Scientist: The target is the Restriction system protein Mrr-like N-terminal domain-containing protein from Lactobacillaceae.

Target sequence: MFDYTTATRDQKEEFLQDKILICLQATKQPMTNAQIREYLLKHVDELPANVTKLTTSKKGSVYSDFQIRVNMSITSLYKGGLVDHPKRGVTELTQLGKSINLNTGRKHMHKLIVEGWQK

Starting minibinder: MFDVVAYIEKELKKLKKTPPDDIIEEMRHIYKQADDNVDDADPEEKKELYRLFKQLQKIFKRAQKEAGDDFDDDDGILLDAFEDIMDRLAEA

Here is the predicted structure of the unmutated complex.
């Protein structure tokens, strides 16, 4: 069982990359960032009840770490060629993203993401 | 070996010639690279990165002002998360 609370930023993002892919494969439609986050909160049991708890910087800025992790996870899927943005703030699967079965293709997907960031 | 200082310096030069909407998009990529690499920077690198991030933050805030209503909630959260990067850089 994945422990999101103690996970590193990279581990959280790898976990969310998987769950976001599943979300888009299940809904089969373009989704906004907010729609994706809502889906994850409803369907991903590994997310703790307080995952949306806000973070305050030393200078008083307030932000949601969960929103950042999701946004960075979507960006990584884009870099790996697994999603496209038909317009800013909207995400949909590419043909490659539709073809991934995480039971057999997880390592391949994450390799594509790493390689995408290197370009 | 990824040289995060050189990367940020290059991005700063590029951003000076970049339209506001493209600045906001590039900040997502910059944040991700910083988020992945700043904890491993040595103290001298962290000091230089802090100086560079102050400049990035000013550029991002200027882009926010110019974008007006086009600056959405996710953009605002990213701008605020730059404070987290700066806190991590100041810990050296």

Colleague: All structures and binding effects here are predictions, not experimental findings.

Scientist: The first trial pairs H29W with R88L. Binder H29 rests against target W117, and binder R88 against the like-charged target R9. What happens?

Colleague: Predicted affinity falls, and the starting sequence remains the working design. No reliable binding arrangement emerges, and neither mutation can be blamed individually.

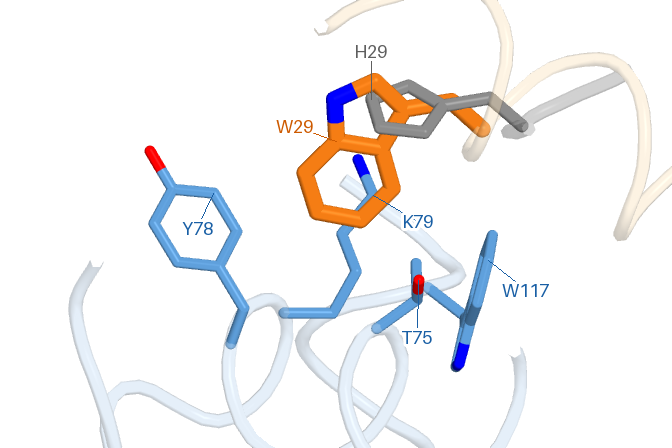
H29W near target K79 and W117, with the old side chain gray, the new one orange and target residues blue. These views use one predicted model apiece and draw its polar contacts as dashes; the text goes by what most predictions agree on, which may be fewer bonds.

Scientist: What about L78A with D80Y? Binder L78 has no consistent target contact, while D80 leans on target Y63.

Colleague: The pair is inferior by the score and is dropped. The binder's placement becomes uncertain; perhaps alanine weakens its internal packing, or tyrosine crowds the interface.

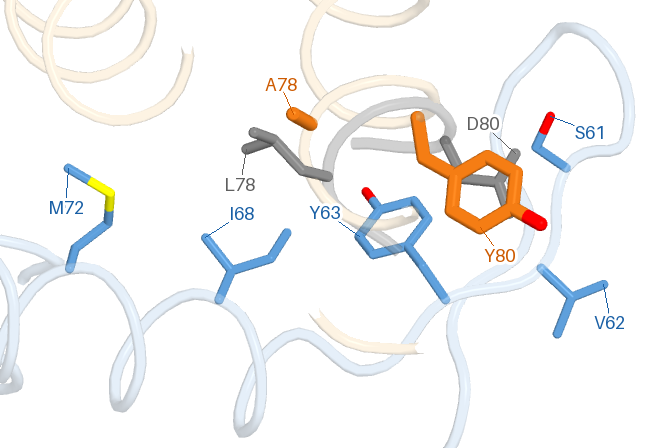
D80Y and L78A, with target Y63, I68 and M72.

Scientist: D72R reverses a loop charge that forms a salt bridge with target R88. How does it fare?

Colleague: Predicted affinity hardly moves, so D72 stays. Arginine lies against target R88 despite their like charges. Binder E25 gains a bridge to target K79 while D74 loses its bridge to target R37, so the changes may offset each other.

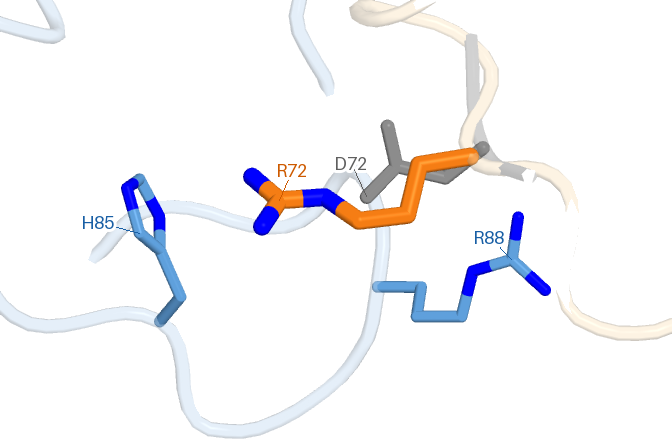
D72R beside target H85 and R88, with the old binder superimposed on the new pose.

Scientist: And D80A alone, shortening the side chain against target Y63?

Colleague: The modelled interaction gets stronger, and this becomes the working design. Alanine still touches Y63, now joined by binder I77, while binder D74 and E83 gain hydrogen bonds to target Q67 and S57, respectively. A methyl group probably fits against the ring without the cost of stripping water from a charge.

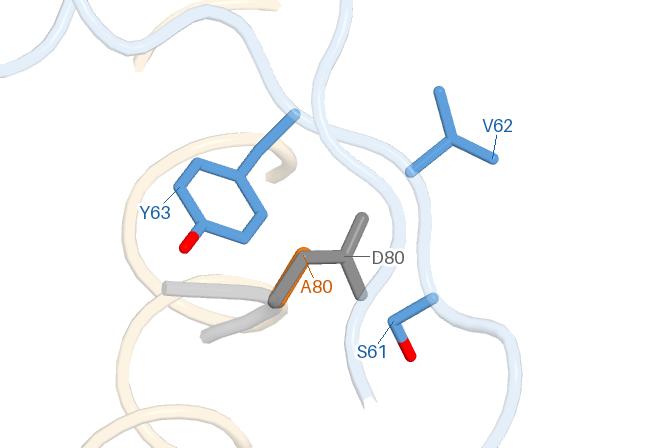
D80A with target S61, V62 and Y63.

Scientist: D35E lengthens an acid that bridges target R9 and R69 and sits near target E13. What follows?

Colleague: It is about level by the score and is not kept. Glutamate holds both bridges and escapes E13, but target R9 merely trades binder D39 for D36 as another partner.

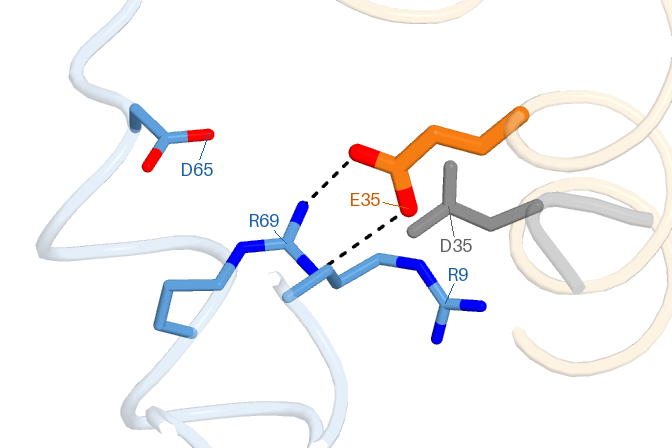
D35E with target R9, D65 and R69.

Scientist: Binder D87 touches target K58 and hydrogen-bonds to its backbone. What does D87N do?

Colleague: The modelled interaction weakens, so aspartate stays. Asparagine only grazes K58, and binder D74 loses its bond to target Q67. A neutral amide may hold this target loop less well than a carboxylate.

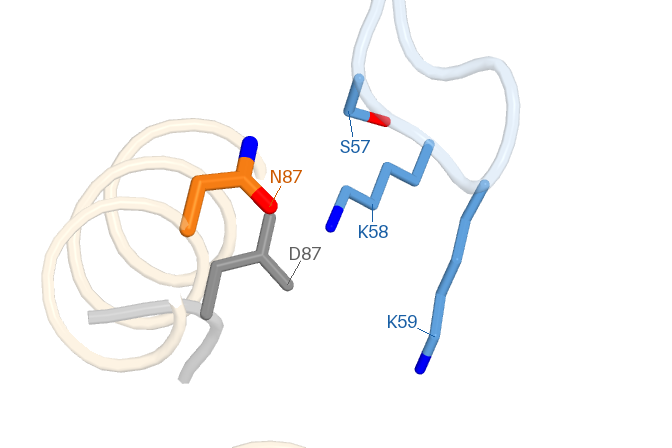
D87N beside target S57, K58 and K59.

Scientist: Next, D87E lengthens that residue, together with D74N. Binder D74 hydrogen-bonds to target N33 and Q67 and pairs with target R37.

Colleague: Predicted affinity falls sharply, and both are discarded. There is no dependable pose to inspect. Losing the charge facing R37 could hurt, as could the extra length at 87.

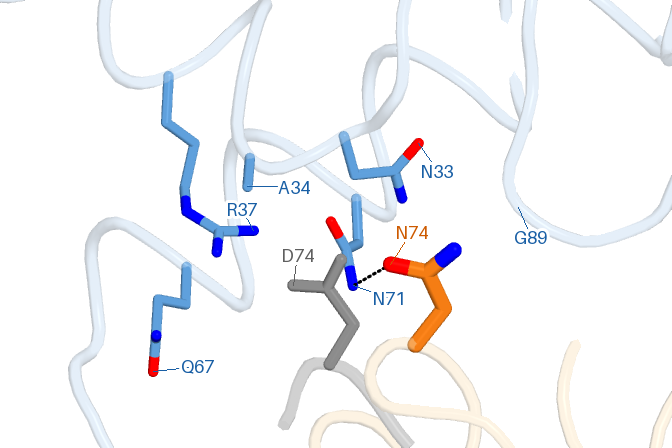
D74N among target N33, R37, Q67 and N71.

Scientist: How about R28T with D84A? Binder R28 sits near the like-charged target R88, and D84 lies against target Y63.

Colleague: Predicted affinity rises, and both join the working design. T28 meets target M72 and A84 keeps the Y63 contact. Binder E83 gains a bond to target S61's backbone and D87 reaches target S57, though the D74 contact with target Q67 and the I77 contact with Y63 go. Less repulsion and less charge beside the ring could each contribute.

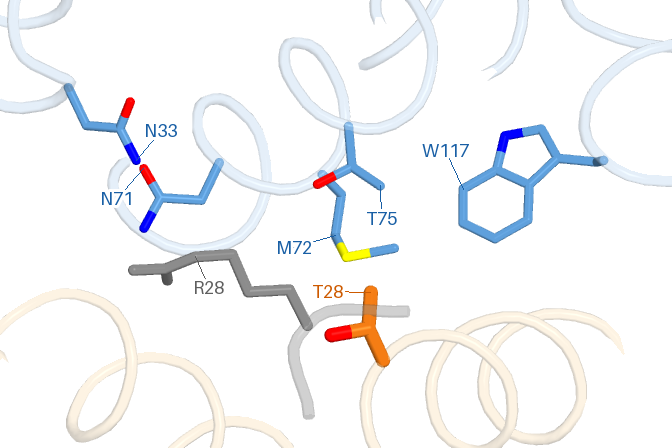
R28T with target M72, T75 and W117.

Scientist: Now A81T and E83P. Binder A81 touches target I68, while E83 hydrogen-bonds to target S57 and S61 and rests on target K59.

Colleague: The result is far inferior by the score and is set aside, with no trustworthy placement. Proline cannot make those bonds and probably distorts the fourth helix, though threonine may also crowd I68.

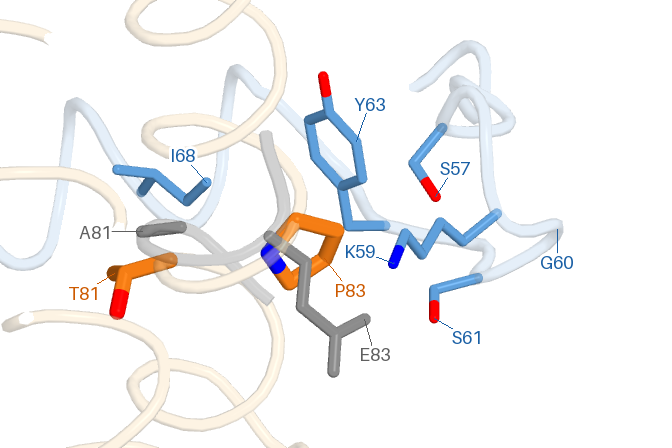
E83P and A81T, with target S57, S61 and I68.

Scientist: D35E returns on the updated working design, where D35 still bridges target R9 and R69. What happens here?

Colleague: Predicted affinity falls, so D35 remains. Glutamate keeps both bridges and adds a backbone hydrogen bond with R9, which again swaps binder D39 for D36. This time the acid stays near target E13, and that unrelieved repulsion may explain the difference.

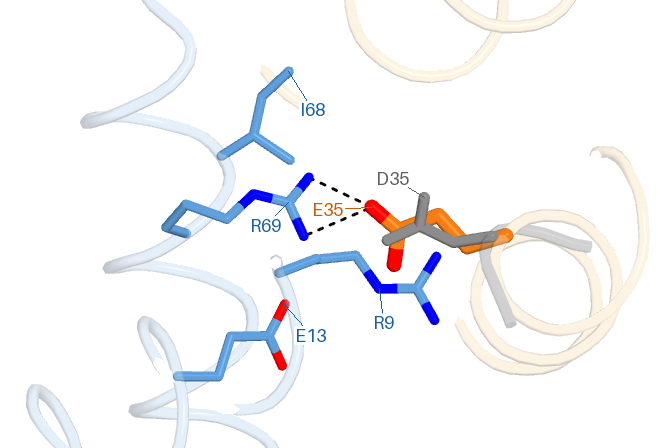
D35E among target R9, E13 and R69.

Scientist: What about D87G, removing the side chain that lies against target S57 and K58?

Colleague: The modelled interaction gets much weaker, and glycine is rejected. It makes no lasting target contact, and binder E83 loses its bond to target S61's backbone. Glycine may also loosen the helix.

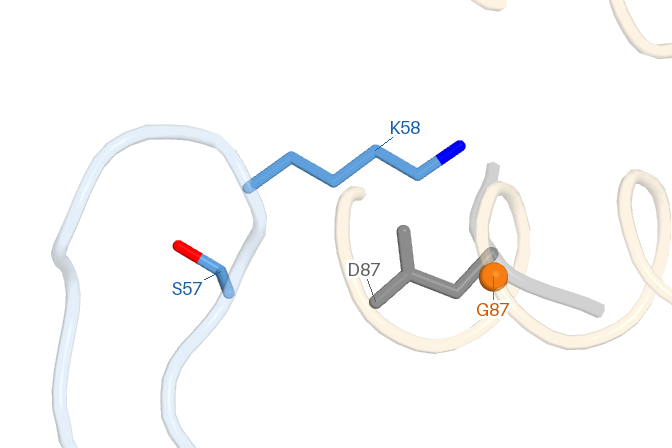
D87G beside target S57 and K58.

Scientist: And D87E alone, keeping the charge at that same contact?

Colleague: Predicted affinity drops steeply, so D87 stays. Glutamate retains the contacts, and binder E91 even gains a bridge to target K58, but E83 again loses its bond to target S61's backbone. The contacts hardly explain so large a loss; with asparagine and glycine, it suggests that both charge and reach matter.

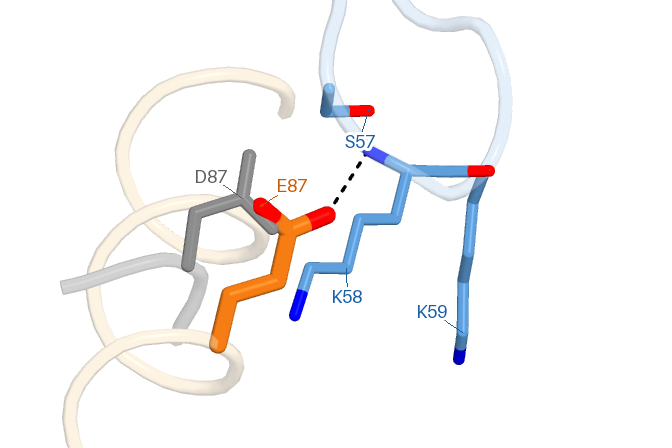
D87E with target S57, K58 and K59.

Scientist: A80T puts a branched side chain where alanine meets target Y63. How does that go?

Colleague: It is far inferior by the score, and alanine is retained. Threonine still touches Y63, but binder E83's bond to target S61's backbone disappears. Extra bulk may shift the helix, consistent with alanine also outdoing aspartate here.

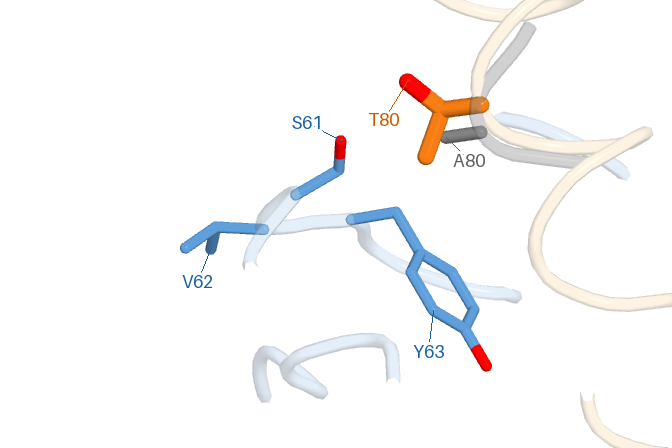
A80T near target S61 and Y63.

Scientist: Binder Y31 nestles against target I68 and M72 and hydrogen-bonds to target R69. What does Y31F change?

Colleague: Predicted affinity is essentially unchanged, and tyrosine stays. Phenylalanine loses the hydrogen bond but keeps both nonpolar contacts, suggesting that the ring matters more than the hydroxyl.

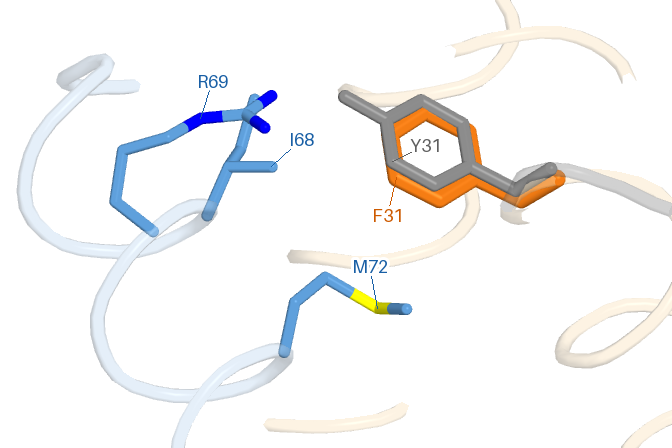
Y31F with target I68, R69 and M72.

Scientist: What about D72T, replacing the loop aspartate paired with target R88?

Colleague: It is superior by the score and enters the working design. Threonine only brushes that arginine, so the contacts don't explain the gain. Together with D72R, it suggests this salt bridge is dispensable.

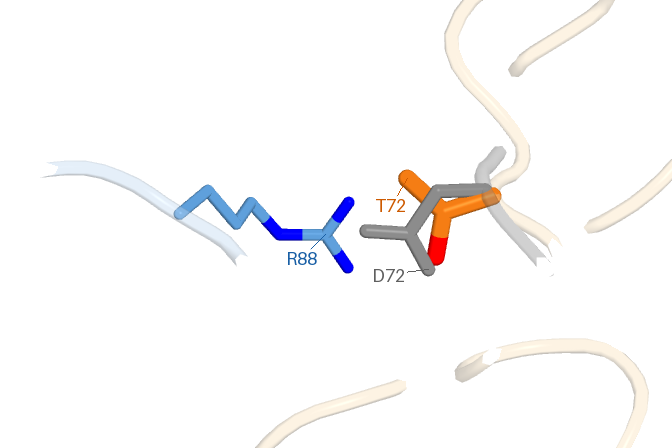
D72T beside target R88.

Scientist: Next come D35L and D74P. Binder D35 bridges target R9 and R69, while D74 bridges target R37 and now hydrogen-bonds to target N33 and N71.

Colleague: The modelled interaction weakens greatly, and neither is kept. Leucine merely touches R9, proline touches target G89, and binder D39 also loses its bridge to R9. New contacts elsewhere apparently cannot replace two polar networks, though the cost of each is unresolved.

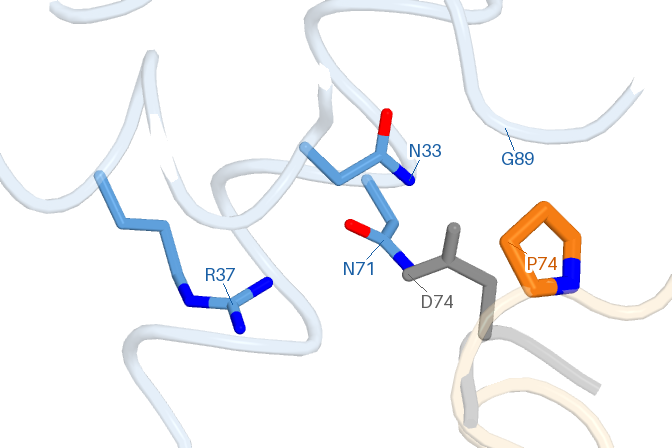
D74P among target N33, R37, N71 and G89.

Scientist: And T28R with Y31W? Both old residues touch target M72, and Y31 also contacts target I68 and R69.

Colleague: Predicted affinity falls a long way, leaving the working design unchanged. Arginine scarcely reaches target M72 and T75, while tryptophan keeps the packing without the R69 bond. Phenylalanine tolerates losing that bond, so ring bulk or the returning arginine is a likelier cause.

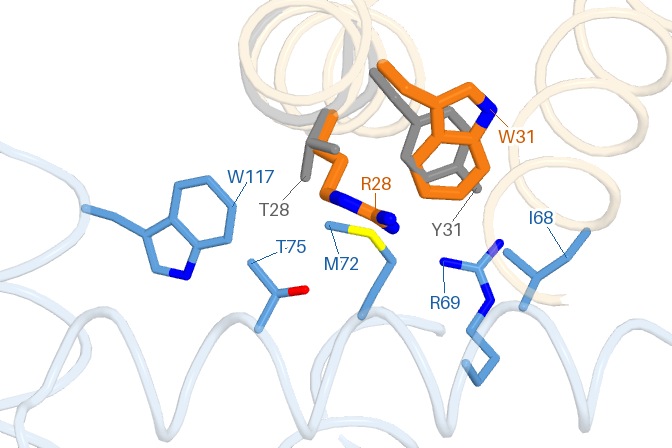
Y31W and T28R, with target I68, R69, M72 and T75.

Scientist: What about K10R with H29D? Binder K10 has no stable target contact, and H29 by now hydrogen-bonds to target K79.

Colleague: The modelled interaction strengthens, and both carry forward. D29 forms a salt bridge with K79 and binder T28 gains contact with target T75, while I77 loses contact with target N71. Binder R10 makes no regular contact, so the new charge pair is the likelier cause, although no trial isolates it.

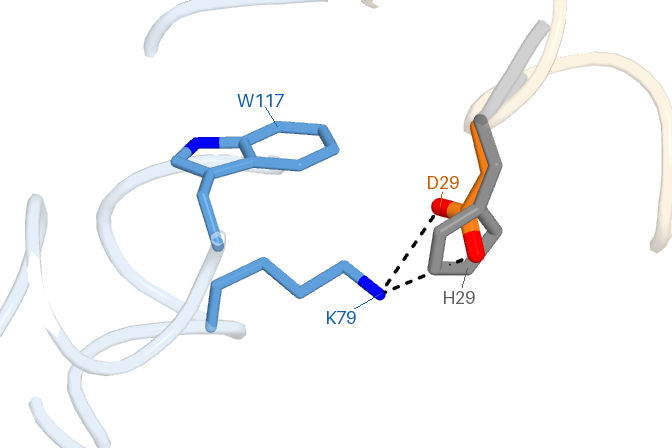
H29D with target K79 and W117.

Scientist: Which design is best overall?

Colleague: The one carrying K10R, R28T, H29D, D72T, D80A and D84A. Its predicted affinity is far above the start's, and its interface is confidently modelled.

Final sequence: MFDVVAYIERELKKLKKTPPDDIIEEMTDIYKQADDNVDDADPEEKKELYRLFKQLQKIFKRAQKEAGDDFTDDDGILLAAFEAIMDRLAEA

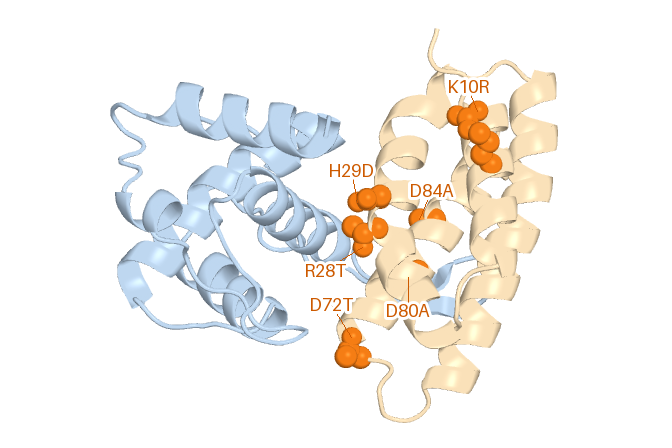
The whole final complex, with the target pale blue, the binder pale orange and side chains that differ from the start as orange spheres.

Scientist: So what does this target want from a binder?

Colleague: The predictions favor compact packing and well-placed acids on the binder's second and fourth helices. Alanines at 80 and 84 suit target Y63, while binder I77 and A81 cover target I68. Tyrosine or phenylalanine at 31 fits target I68 and M72, with binder T28 and K32 also against M72.

Among the acids, the favored design pairs D29 with target K79, D35 with target R9 and R69, and D74 with target R37. Binder E83 bonds to target S57 and S61, and at 87, beside target K58, aspartate outperforms every replacement tried.

The predictions argue against enlarging 80 or changing 87, and show no benefit from lengthening 35. Less certainly, because those mutations come in pairs, they disfavor proline in the fourth helix, uncharged residues at 35 or 74, arginine at 28 and tryptophan at 29 or 31.